# Editing a minibinder against a Streptomyces SRPBCC family protein

A tyrosine sits in a loop of the target, an SRPBCC family protein from Streptomyces, offering a binder both an aromatic face and a hydroxyl. A 65-residue helical minibinder was modelled across this loop and two others. All structures and binding effects described here were inferred by computation rather than observed.

Target sequence: MKPVTDIDRSAPVIVRADIEIDAPLEEVWELHSQVSAWPDWFPDIRIAEIDGPFAPGAHITWGAHGYEELFPARIGLIEHQHRTAWDGSNAGIYGIHAFSFTRRGNKIHVETAESWDTNPGPHAVSTLQTFLQNWLSNLKDTAEGICSRKVCRRQPRT

Starting binder: DLKLMRKAFEGVPEEEYQFYKKNLLELAKKKGVSEEELDKIVDKAAKKGPKDSLALYISAYSAIE

Folding the sequences together gives this model.
Amino acid sequence: MKPVTDIDRSAPVIVRADIEIDAPLEEVWELHSQVSAWPDWFPDIRIAEIDGPFAPGAHITWGAHGYEELFPARIGLIEHQHRTAWDGSNAGIYGIHAFSFTRRGNKIHVETAESWDTNPGPHAVSTLQTFLQNWLSNLKDTAEGICSRKVCRRQPRT
Amino acid sequence: DLKLMRKAFEGVPEEEYQFYKKNLLELAKKKGVSEEELDKIVDKAAKKGPKDSLALYISAYSAIE
């Protein structure tokens, strides 16, 4: 199978979320790229492990709060401080999850999207939407909390 | 006739239940699991107290896979 680089735009389910984060890109990226630390700041993830460097071909194994099962994800794309994409199958659903990080003025615009090759219905789609929104909200709150304690505390507005 | 499965997914919108049912039946057929065995597998998964219908579905699917 070819490594994925983005969601399947023809998929029957596509869910997206975005957020603006007032923190340095380096800090936001560090939180995103340190997979084994995801449970430290994102309570919906109870465990996350990666079998090598944060790079194409690495495998992530993760578990969500409220689920005993572990879910596989294979990294297909890493563009340092810009884009990531990974894919995996769970319970007959093949998904591709992608992120992008873009400088927008003094802030970082983070987008995420996930595509599913089948539609299990509106309840499951709503669960995915909430999960992605919570991912971005926790990333934002954590990055901005770190920033307020370090370099951004007294930064002049321009 | 999958009585236990229907009860386990009670309250799930009909089209969502039909998706879960279809996929579980297809997997069971592939794995040589009878409908009677599938019904019991779903009942066992439901008794673990999954947080919602998606969690129940994933649990039942994993138990057959």

At the outset, the binder's fourth helix lay against that tyrosine, Tyr67, and target Glu69, Phe71 and Ala91. Its second helix met the target stretch from Thr118 to His123. Each variant was built on the best design so far, called the parent sequence. All edits were to the binder.

## Asp52 to Asn

In the presence of Asp52 to Asn, predicted binding appeared enhanced. The aspartate, in a binder loop, had only grazed target Tyr67, whereas asparagine hydrogen-bonded to it. A neutral amide can both donate and accept hydrogen bonds, which may have suited this spot. Binder Glu15 also gained contact with target Pro122, and binder Phe19 with target Ile93. The edit was kept.

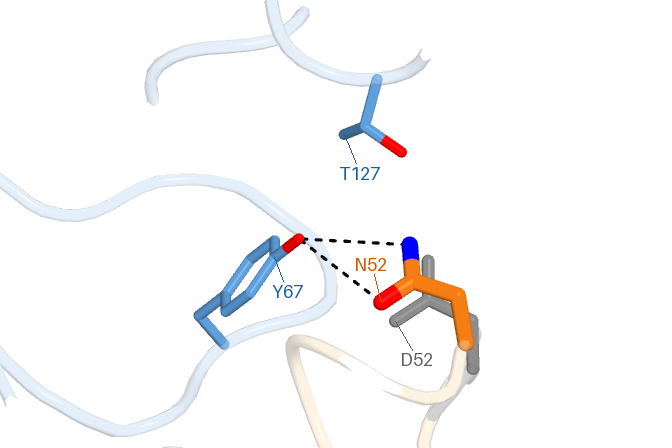
Asp52 to Asn, with the old side chain in gray, the new one in orange, and target Tyr67 and Thr127 in blue. These views use one predicted model apiece and draw its polar contacts as dashes; the text counts only contacts that most of the models share.

## Phe19 to Tyr, Ile58 to Val and Ser62 to Glu

Phe19 to Tyr, Ile58 to Val and Ser62 to Glu — predicted call: far worse. In the second helix, Tyr19 lost target Ile93 and Asn119. In the fourth, Val58 kept the isoleucine's partners, while Glu62 pressed against target Glu69. Those two negative charges may have repelled each other, but no single edit could be blamed.

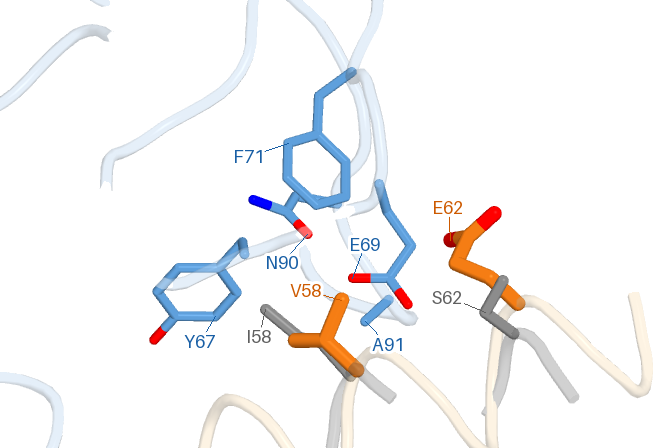
Ile58 to Val and Ser62 to Glu, with target Tyr67, Glu69, Phe71, Asn90 and Ala91.

## Arg6 to Lys

Benchmarked against the parent sequence, the Arg6 to Lys variant ranked lower for predicted binding. Neither side chain made lasting contact with the target from this first-helix position. Binder Glu15 lost target Pro122, but the contacts offered no direct explanation.

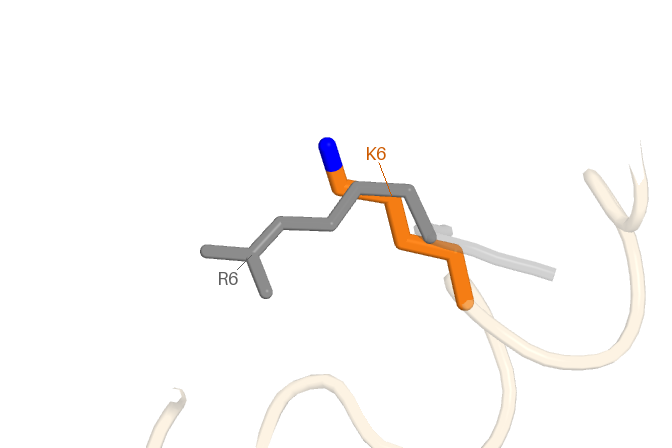
Arg6 to Lys, with no target residue near enough to draw.

## Leu54 to Ile

With Leu54 to Ile in place, modelled binding appeared diminished. The leucine, in the fourth helix, had rested on target Ala124, and isoleucine added His123 and Thr127. Yet the contacts that binder Glu15 and Phe19 had gained earlier disappeared. Branching next to the backbone may have changed how the helix sat.

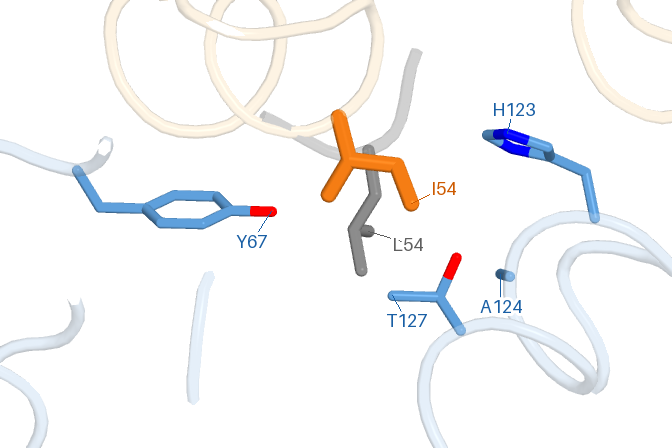
Leu54 to Ile, with target Tyr67, His123, Ala124 and Thr127.

## Phe19 to Ile

For Phe19 to Ile, the computed call was worse. The ring had spanned target Ile93, Thr118, Asn119 and Pro120, while isoleucine reached only Pro120. The smaller side chain probably could not cover this loop as the flat ring did. Binder Asn52 also lost its hydrogen bond to target Tyr67.

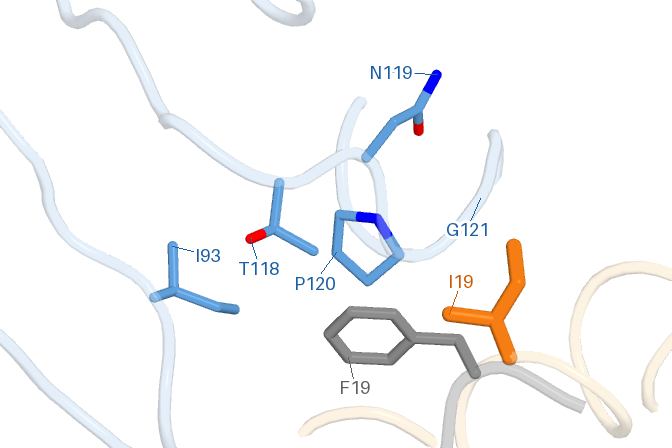
Phe19 to Ile, with target Ile93 and Thr118 through Gly121.

## Ser62 to Tyr

Set against the parent sequence, Ser62 to Tyr ranked lower for expected binding. Serine had just brushed target Glu69, whereas tyrosine leaned on Glu69 and Ala91 and hydrogen-bonded to Asn90. However, binder Glu15, Phe19 and Asn52 each gave up a contact, suggesting that accommodating the ring disturbed the fit elsewhere.

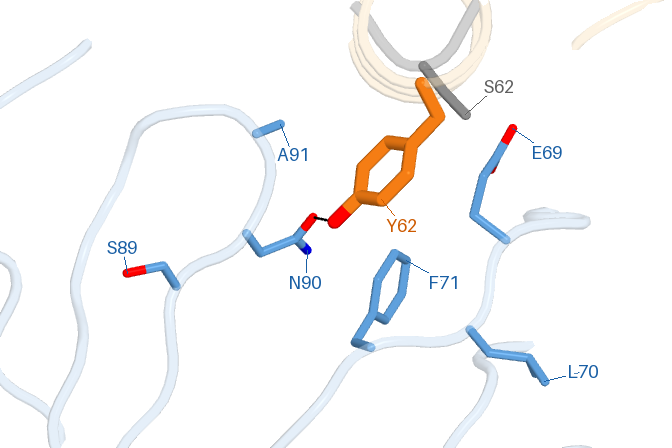
Ser62 to Tyr, with target Glu69 through Phe71 and Ser89 through Ala91.

## Glu16 to Phe

In the presence of Glu16 to Phe, predicted binding appeared greatly diminished. From the second helix, the glutamate had lain along target Gly121, Pro122 and His123, hydrogen-bonding to the His123 backbone. Phenylalanine cannot make that bond, a plausible cause, although the variant could not be placed reliably on the target.

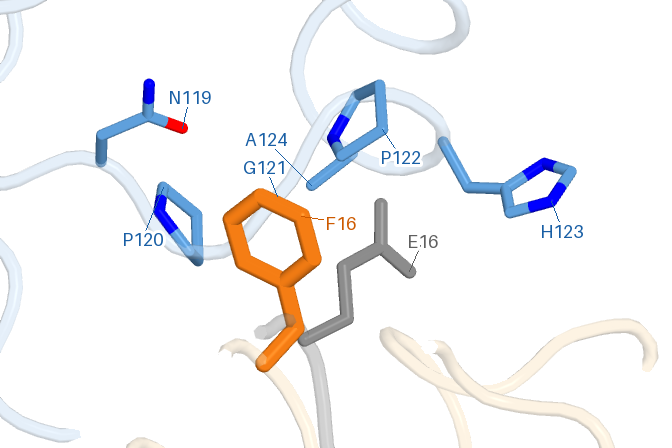
Glu16 to Phe, with target Asn119 through Ala124.

## Glu16 to Ser, Leu54 to Arg and Ser59 to Pro

Glu16 to Ser, Leu54 to Arg and Ser59 to Pro — predicted call: far worse. No trustworthy arrangement of the complex emerged. Serine may have been too short to reach the target His123 backbone, arginine brought charge to a position facing target Ala124, and proline could have distorted the fourth helix. Their effects could not be separated.

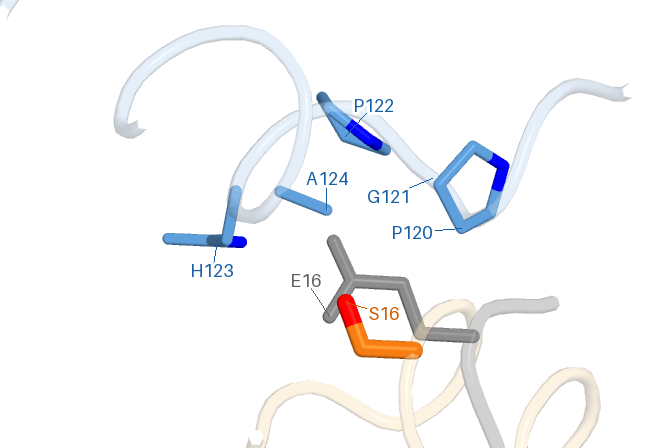
Glu16 to Ser, with target Pro120 through Ala124.

## Glu16 to Ile

Compared with the parent sequence, Glu16 to Ile ranked far lower for modelled binding. Isoleucine touched target Pro120 and Gly121 but lost the bond to His123. A new hydrogen bond from binder Tyr20 to the target Pro120 backbone evidently did not compensate. Together, the replacements at position 16 suggested that this loop favored glutamate's reach and hydrogen-bond acceptors.

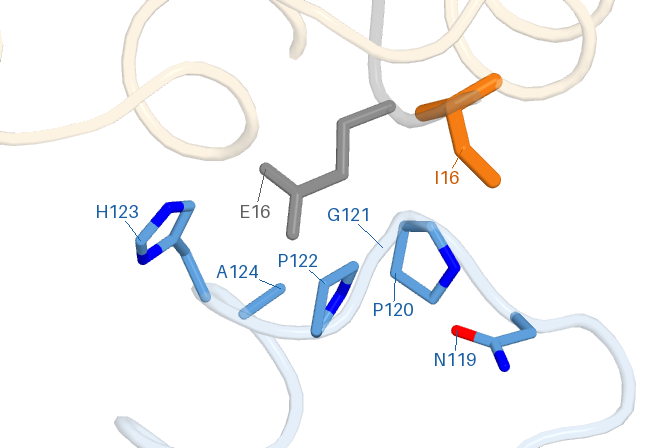
Glu16 to Ile, with target Asn119 through Ala124.

## Lys51 to Asp, Ala55 to Phe and Ser62 to Lys

With Lys51 to Asp, Ala55 to Phe and Ser62 to Lys present, computed binding appeared enhanced. In the fourth helix, Ala55 had touched only target Tyr67, while Phe55 also reached Ala64, Phe71 and Thr127, plausibly filling a largely nonpolar space. Lys62 lay against the oppositely charged target Glu69 and hydrogen-bonded to the backbone of target Leu70. In the binder loop, Asp51 lost lysine's contact with target Gly66 and merely skimmed Tyr67.

The credit belonged to the combination. All three edits joined Asn52 in the parent sequence, although that residue's hydrogen bond was now gone.

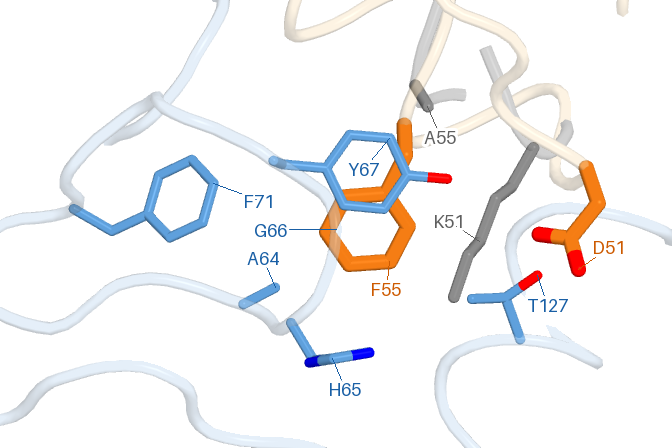
Ala55 to Phe and Lys51 to Asp, with target Ala64 through Tyr67, Phe71 and Thr127.

## Gly11 to Thr, Phe19 to Ser and Asp51 to Met

For Gly11 to Thr, Phe19 to Ser and Asp51 to Met, the predicted call was far worse, and the binder's placement was uncertain. Loop residues Gly11 and Asp51 had hardly met the target, while Phe19 had covered target Thr118 through Pro120. Losing that ring was a reasonable suspect, given the isoleucine result, though replacing a flexible glycine could also have mattered.

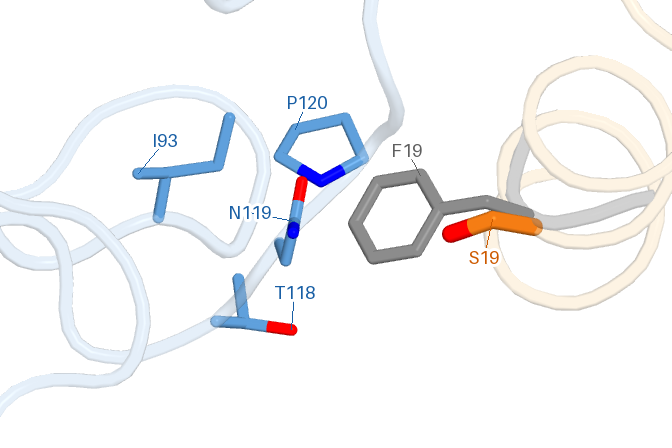
Phe19 to Ser, laid onto the earlier design's pose, with target Ile93, Thr118, Asn119 and Pro120.

## Phe55 to Gln

Benchmarked against the parent sequence, Phe55 to Gln ranked far lower for predicted binding. Glutamine retained target Tyr67 but lost Ala64, Phe71 and Thr127, and binder Leu54 lost a recently gained contact with target Trp116. This single edit supported the idea that a large nonpolar ring mattered here.

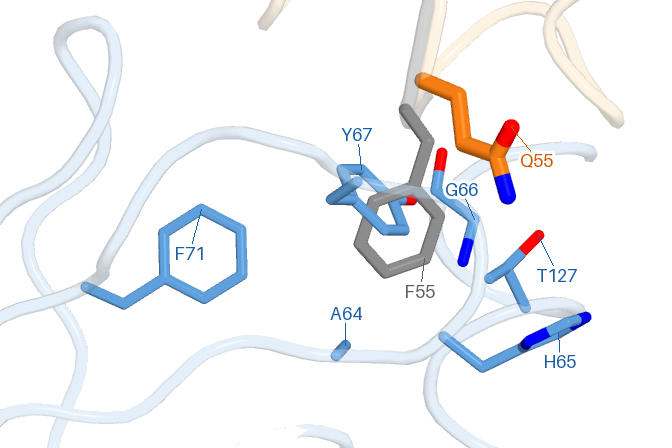
Phe55 to Gln, with target Ala64 through Tyr67, Phe71 and Thr127.

## Leu54 to Met

In the presence of Leu54 to Met, expected binding appeared sharply diminished. Methionine kept target Trp116 and Ala124 but lost Thr127. Binder Pro50 left target Tyr67, and binder Ser59 lost a hydrogen bond to target Glu69. As with isoleucine, shape seemed to matter beyond hydrophobicity, though these modest changes did not explain so large a drop.

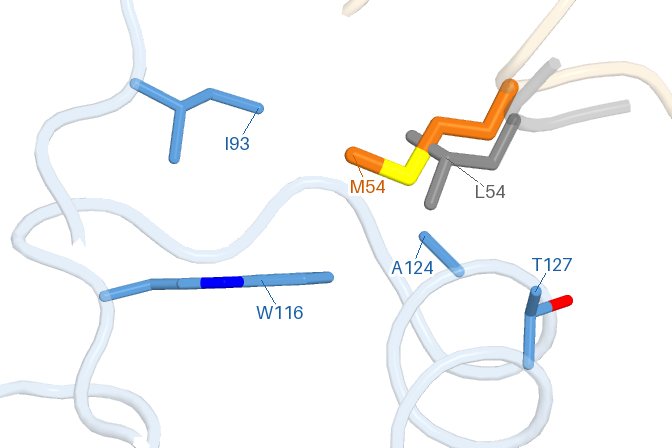
Leu54 to Met, with target Ile93, Trp116, Ala124 and Thr127.

## Ile58 to Met

Ile58 to Met — computed call: better. In this parent sequence, the isoleucine touched only target Phe71. Methionine reached Tyr67 and Ala91 too, its longer, flexible chain apparently bridging the two loops. Binder Asp51 also gained a backbone-to-backbone hydrogen bond with target Gly66. The contacts lost with Leu54 to Met vanished here as well, so they were probably dispensable. Met58 was carried forward.

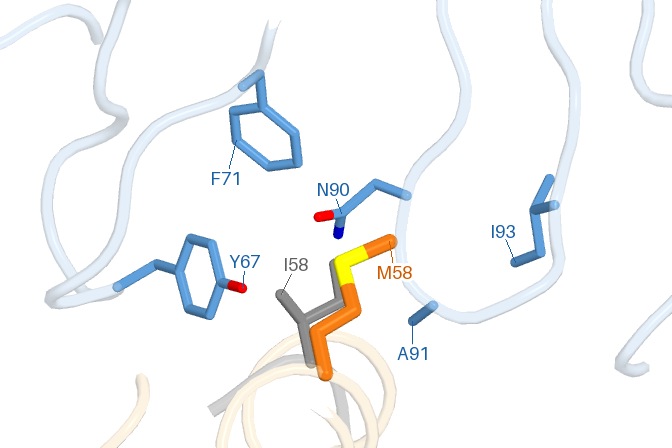
Ile58 to Met, with target Tyr67, Phe71, Asn90, Ala91 and Ile93.

## Asn23 to Arg

Against the parent sequence, Asn23 to Arg ranked about equally for predicted binding. The second-helix asparagine had no stable target partner, while arginine hydrogen-bonded to target Thr118 and the Gly92 backbone. The cost of immobilizing a long side chain and stripping its water may have cancelled the gain. Asn23 stayed.

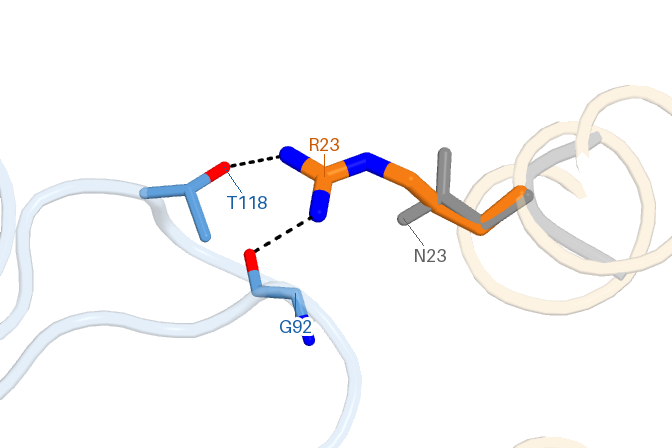
Asn23 to Arg, with target Gly92 and Thr118.

## Asp51 to Lys

With Asp51 to Lys restoring the original residue, modelled binding appeared essentially unaffected. Lysine added a salt bridge to target Asp44, but both residues touched target Gly66 and made the same backbone hydrogen bond to it, which may explain why charge mattered little. Asp51 stayed.

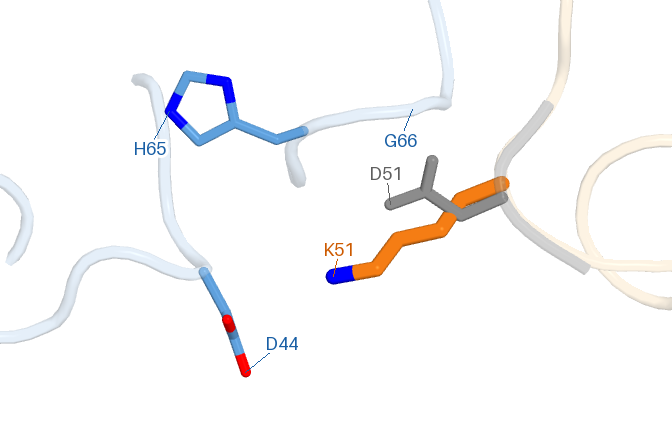
Asp51 to Lys, with target Asp44, His65 and Gly66.

## What this target wants from a binder

The best design combined Lys51 to Asp, Asp52 to Asn, Ala55 to Phe, Ile58 to Met and Ser62 to Lys. It ranked far above the start for predicted binding, with a confidently modelled interface.

Final binder: DLKLMRKAFEGVPEEEYQFYKKNLLELAKKKGVSEEELDKIVDKAAKKGPDNSLFLYMSAYKAIE

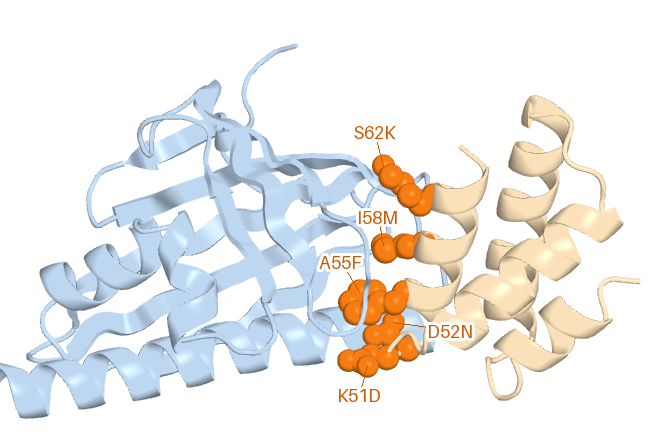
The whole final complex, with the target in pale blue, the binder in pale orange and side chains that differ from the start as orange spheres.

On the binder's second helix, the predictions favored glutamate at 16, hydrogen-bonded to the backbone of target His123 and Ala124, and phenylalanine at 19, covering target Thr118 through Pro120.

On the fourth helix, they favored specific nonpolar shapes: leucine at 54 against target Trp116 and Ala124, phenylalanine at 55 against Ala64, Gly66 and Tyr67, and methionine at 58 among Tyr67, Phe71 and Ala91. Binder Tyr57 and Tyr61, never edited, also met target Ala91. Binder Lys48 and Lys62 complemented target Glu68 and Glu69, though neither was tested alone, and position 51 accepted either charge.

The predictions argued against replacing Glu16, shrinking Phe19, putting polar glutamine at 55 or bulky tyrosine at 62, and exchanging Leu54 even for similar side chains. Extra contacts at one position did not reliably improve predicted binding, so each edit was best judged across the whole interface.